Reshaping a nanobody against an imelysin-like protein

The target is an imelysin-like domain-containing protein from Pinguiochrysidaceae: MAAVPAMLALGQAKPANALSSSDENRLRTGYKNLNYLLENWDKETTKCNAAGGCVRTPDNIRYYLGMRSTTDPLFQVEKLFIKAGADIDGEDGERFEDALNEWNRHVEQANIMAYTSSWGEANPGGGQDRINQFATKAFNEVQLARDALGTMVDVLNVSL

The starting binder is a 120-residue nanobody: QVQLQESGGGLVQPGGSLRLSCAASGLTGRIIFSSWYRQAPGKERELVATTNLELGFTQYADSVKGRFTISRDNAKNTVSLQMNSLKPEDTAVYYCNLHFREGYDFIDYWGQGTQVTVSS

The site is mostly helical. The target's I112, Y115, T116, W119 and F134 offer a largely hydrophobic surface, bordered by its charged R62, E78, E108, R130 and K137. All three binder loops (CDR1, CDR2 and CDR3) reach it. Residues are numbered sequentially along each chain, rather than by an antibody scheme.

Every structure and binding change here comes from computer prediction, not from experiment. Each candidate is built from, and compared with, the running best, initially the starting binder.

1. Q: What comes of changing CDR2 with N to F at position 52, L to R at 55 and F to I at 57? A: The candidate underperforms in silico and is dropped. F52 gains packing on the target's T116 and F134. However, R55 trades leucine's broad hydrophobic contact for a place near the target's like-charged K137, and the binder's Y104 loses its hydrogen bond to target E78. No single substitution can be blamed.

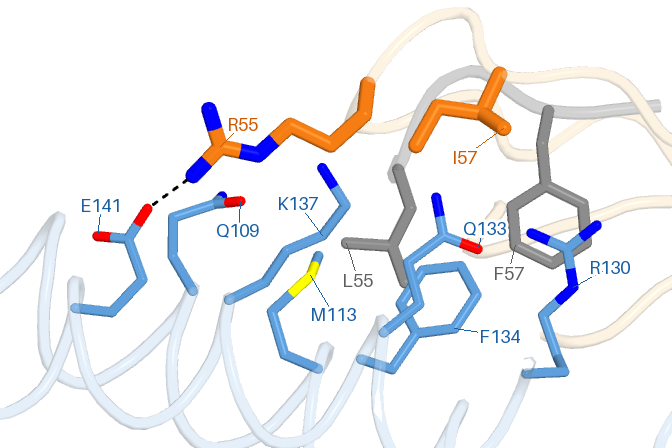
L to R at 55 and F to I at 57 near target F134 and K137, with old side chains gray, new ones orange and target residues blue. These views use one predicted model apiece and draw its polar contacts as dashes; some don't hold up in repeat predictions, and the text doesn't count them.

2. Q: How about T to F at position 50, F to Y at 57 and F to W at 106? A: These are expected to reduce affinity. F50 reaches the target's T116 and W119, but the pose shifts: W106 lacks phenylalanine's contact with target Y115, and binder F33 leaves target W119. The added bulk may be hard to accommodate. The starting binder stays.

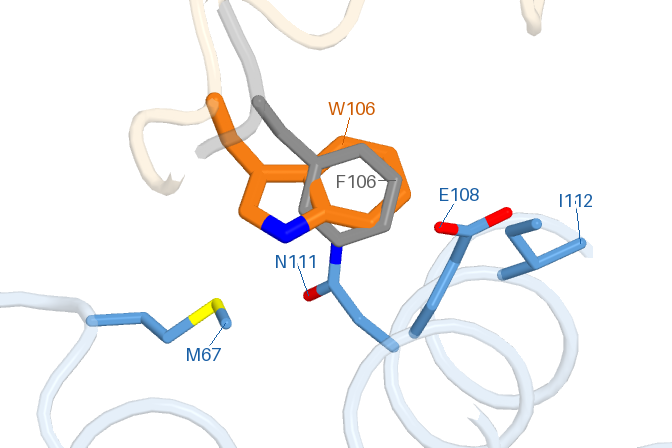
F to W at 106 near target M67, E108, N111 and I112, with the old binder laid onto the new pose.

3. Q: What does R to L at position 101 do alone? A: It is expected to enhance affinity, and becomes the running best. This CDR3 arginine forms a salt bridge with the target's E108 but also sits near its positive R62. Leucine packs on target I112 instead, and binder Y104 gains a backbone hydrogen bond to target N111. Hydrophobic packing without the repulsion seems worth more than the salt bridge.

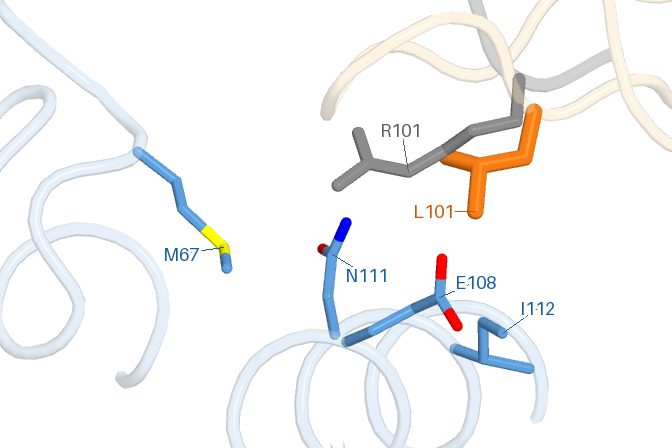
R to L at 101 beside target E108, N111 and I112.

4. Q: What about F to L at position 33, T to S at 50 and F to Y at 106? A: The candidate is far inferior by the score and is discarded. No reliable pose emerges, so new contacts cannot be read. The replaced F33 and F106 both rest against the target's Y115, so that patch may be disturbed from two sides.

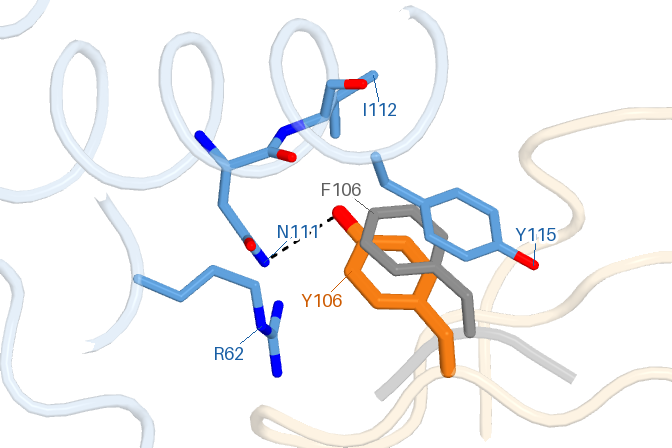
F to Y at 106 near target N111, I112 and Y115.

5. Q: And R to T at position 30, I to F at 32 and F to Y at 106? A: This set underperforms badly in silico and is not kept. Its placement on the target is uncertain. Threonine cannot reproduce R30's salt bridge to target E108, and the other substitutions enlarge two side chains that touch target I112, perhaps crowding it.

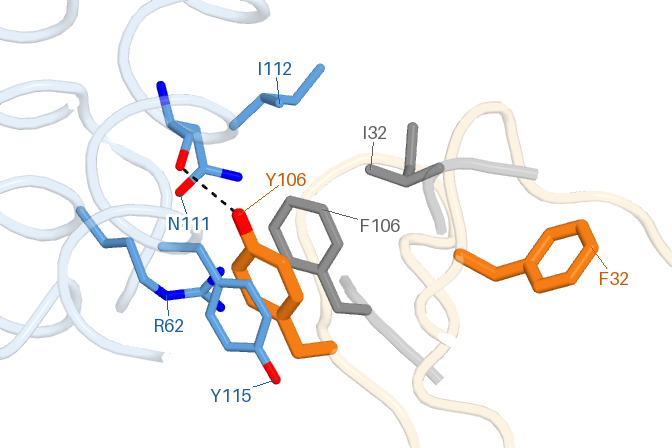
F to Y at 106 and I to F at 32 near target I112 and Y115.

6. Q: How do L to T at position 55, Q to L at 59 and F to Y at 106 fare? A: They are expected to reduce affinity sharply, so the running best stands. T55 lacks leucine's contacts with the target's I112 and T116, while L59 touches its G125. Y106 hydrogen-bonds to target N111 and I112 but stops packing on I112. The new polar contacts may be a poor exchange for hydrophobic ones.

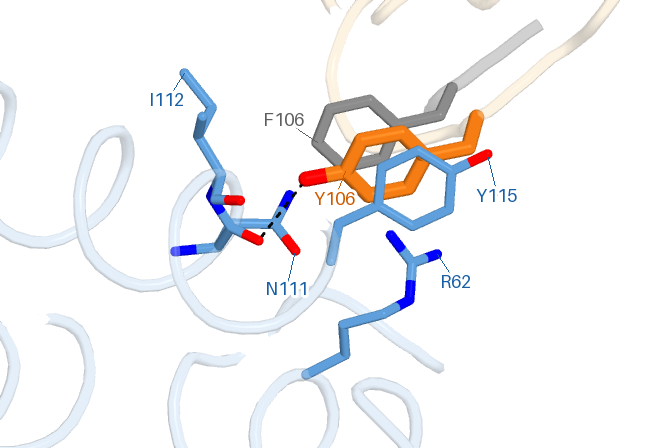
F to Y at 106 among target R62, N111, I112 and Y115.

7. Q: What follows from R to P at position 30, D to Y at 105 and F to Y at 106? A: The result is much inferior by the score and is set aside, with no trustworthy pose. Proline removes the charge facing the target's E108 and constrains CDR1. Y106 is common to four large setbacks, which makes it suspect, though it is never tested alone.

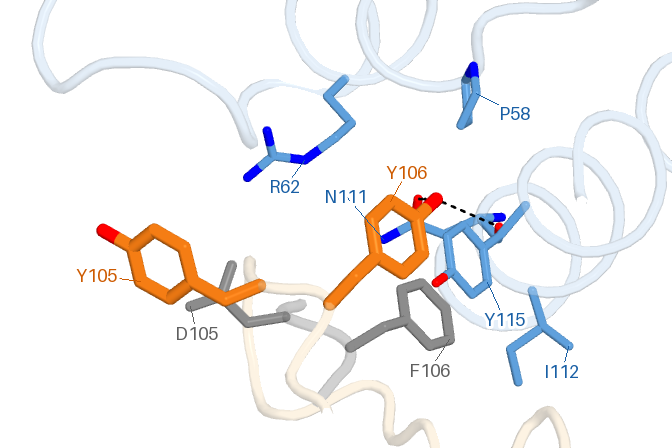
F to Y at 106 and D to Y at 105 near target R62, N111 and Y115.

8. Q: What happens with R to K at position 30, F to I at 33, N to F at 52 and L to I at 55? A: The candidate outperforms in silico, and all four carry forward. K30 preserves the salt bridge to the target's E108, I33 still touches its Y115 and W119, and I55 lies against its F134 and K137. Where N52 has no stable contact, F52 covers target T116 and W119. Binder D105 also pairs with target R62. The new aromatic packing plausibly helps, but credit belongs to the group.

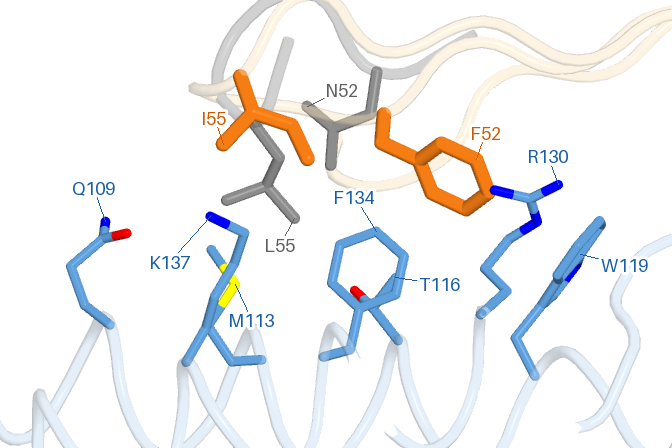
L to I at 55 and N to F at 52 near target T116, W119, F134 and K137.

9. Q: What of F to Y at position 57, L to Y at 101 and F to M at 106? A: Affinity is expected to fall, and none is retained. Y57 still touches the target's R130, Y101 adds its N111, and M106 keeps the same neighbors as phenylalanine. These contacts do not explain the decline.

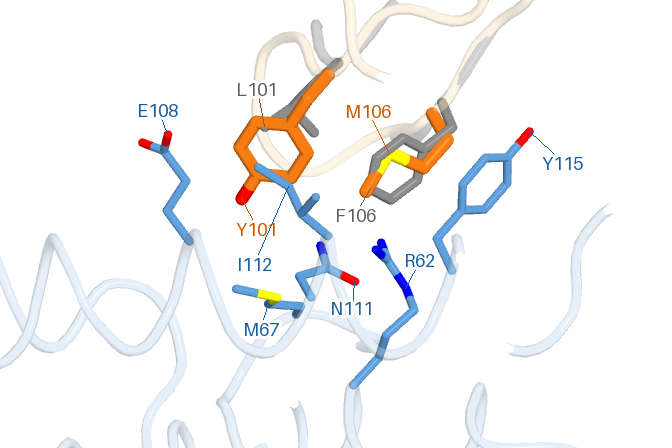
F to M at 106 and L to Y at 101 near target E108, N111, I112 and Y115.

10. Q: How do I to R at position 55, F to I at 57 and E to I at 102 compare? A: This candidate is superior by the score and becomes the running best. I57 touches the target's F134 as well as its R130, while R55 and I102 make no lasting contact. The extra packing may help. Yet F52, R55 and I57 also occur together in candidate 1, so their value seems to depend on the rest of the binder.

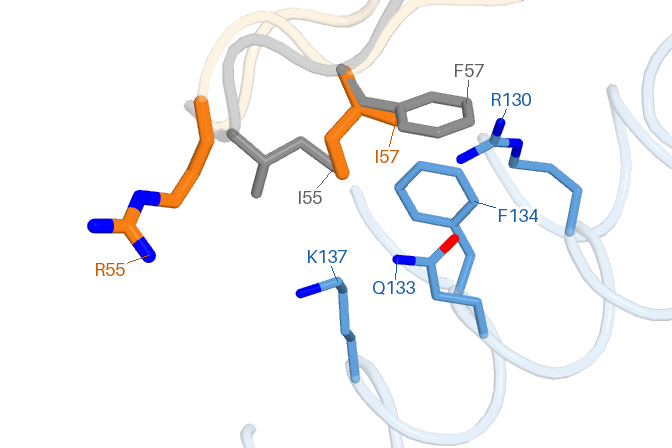
F to I at 57 and I to R at 55 near target R130, F134 and K137.

11. Q: Does G to N at position 56 matter? A: Expected affinity is essentially unchanged, and glycine stays. Neither residue engages the target consistently at this CDR2 position.

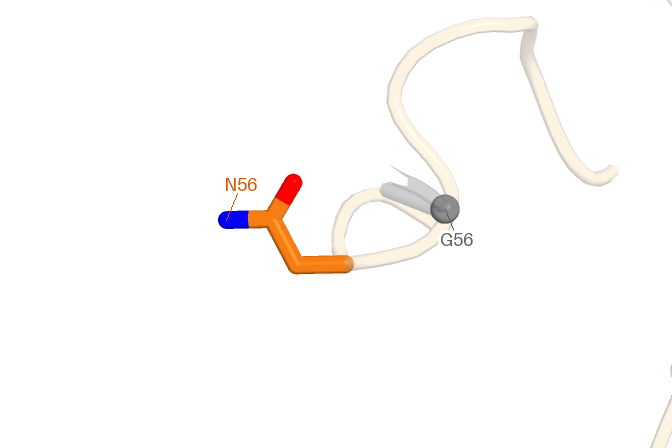
G to N at 56, with no target residue close enough to draw.

12. Q: What about L to G at position 101, Y to M at 104 and F to L at 106? A: The candidate underperforms severely in silico, yields no dependable pose and is dropped. Glycine has no side chain to lay on the target's I112, methionine cannot replace tyrosine's hydrogen bond to its E78, and leucine removes the ring beside its Y115. CDR3 probably loses too much at once.

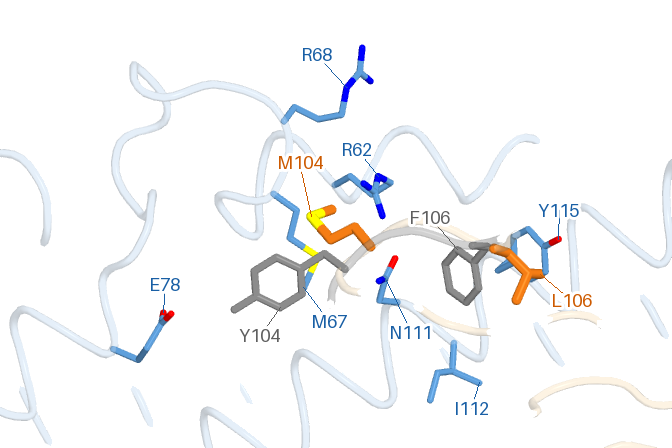
F to L at 106 and Y to M at 104 near target M67, E78 and Y115, with the variant laid onto the earlier design's pose.

13. Q: What results from S to A at position 34, E to S at 54, R to V at 55 and T to N at 58? A: The candidate is about level by the score and is not adopted. A34 and S54 offer little contact. V55 gains packing on the target's M113, F134 and K137, but position 58 loses its backbone hydrogen bond to target R130, and binder I57 leaves target F134. Gains and losses may cancel.

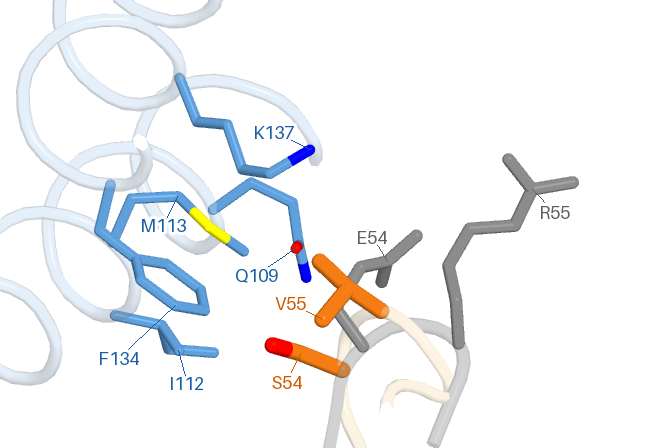
E to S at 54 and R to V at 55 near target M113, F134 and K137.

14. Q: Does I to V at position 107 make a difference? A: The two perform alike in silico, so isoleucine remains. Neither holds a contact with the target, and trimming one carbon here appears harmless.

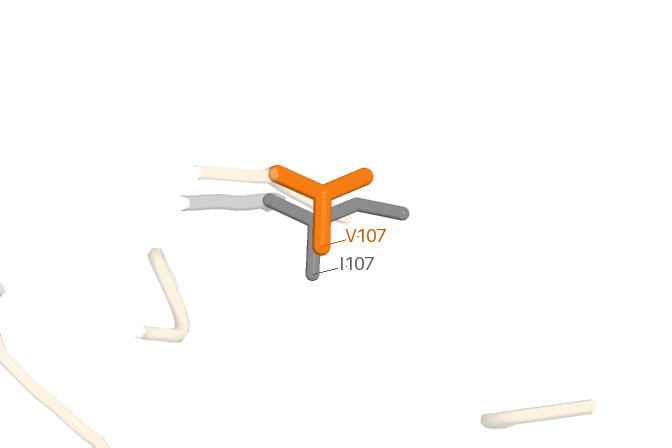
I to V at 107, with no target residue near enough to show.

15. Q: How do S to D at position 35, F to P at 52, L to R at 101 and D to L at 105 fare? A: They are expected to reduce affinity greatly and are discarded. The pose is unresolved, but the substitutions remove the ring lying on the target's T116, W119 and F134, along with the acid paired with its R62. They also restore the arginine replaced in candidate 3. Any of these could contribute.

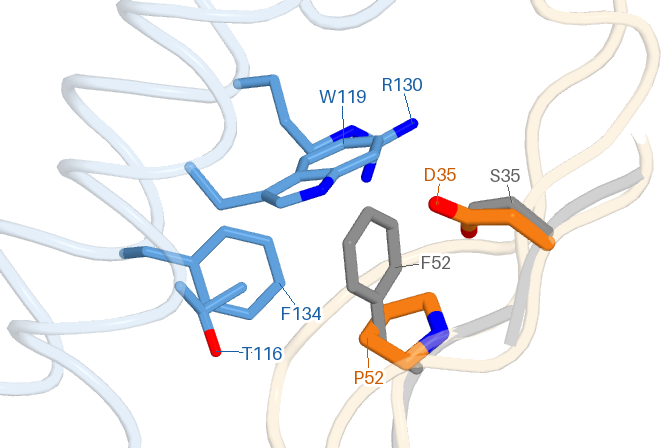
F to P at 52 and S to D at 35 near target T116, W119 and F134, with the variant laid onto the earlier design's pose.

16. Q: What does T to N at position 58 do by itself? A: Expected affinity holds roughly steady, and threonine stays. The backbone hydrogen bond to the target's R130 fades to a glancing contact, suggesting that this bond is dispensable.

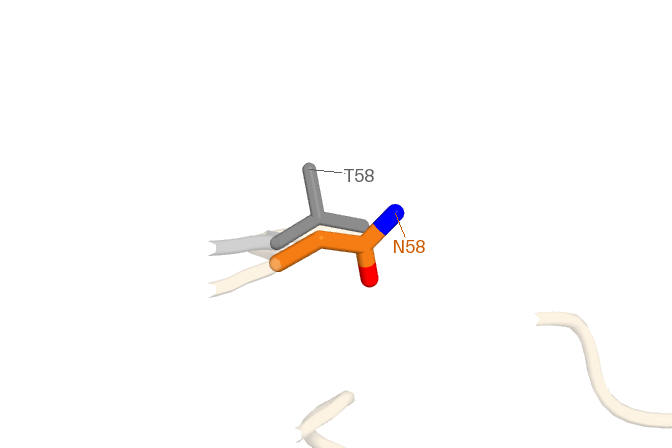
T to N at 58, with no target residue within drawing range.

The overall best is candidate 10, far superior to the start by the score and with a confidently predicted interface. It carries K30, I33, F52, R55, I57, L101 and I102: QVQLQESGGGLVQPGGSLRLSCAASGLTGKIIISSWYRQAPGKERELVATTFLERGITQYADSVKGRFTISRDNAKNTVSLQMNSLKPEDTAVYYCNLHFLIGYDFIDYWGQGTQVTVSS

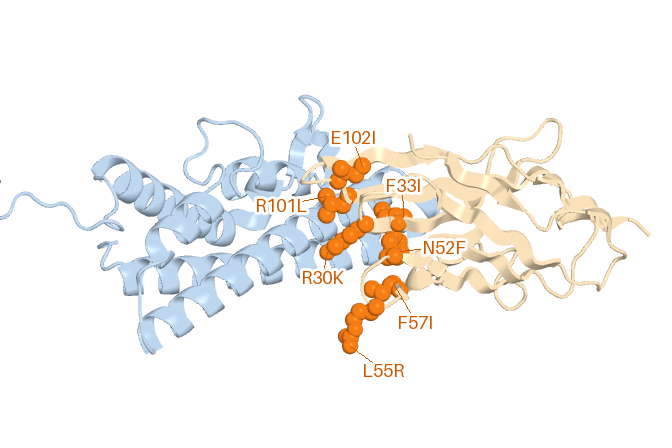
The final complex, with the target pale blue, the binder pale orange and side chains that differ from the start as orange spheres.

What does this target want? The predictions favor hydrophobic cover across its helical face: binder I32 and L101 on target I112, binder I33 and F52 on target T116 and W119, and binder I57 on target F134. Leucine over arginine at 101 is the one gain traced to a single substitution. Phenylalanine looks the safest choice at 106, against target N111, I112 and Y115. Every candidate replacing it fares worse, though always alongside other changes.

Around that core, the favored design keeps a positive residue at 30 for target E108, an acid at 105 for target R62, and hydrogen-bonding side chains at 104, 99 and 59 for target E78, Y115 and R130, respectively. Binder positions 55, 56, 58 and 107 appear more forgiving. The predictions argue against a positive charge at 101, tyrosine at 106, and stripping several CDR3 contacts at once.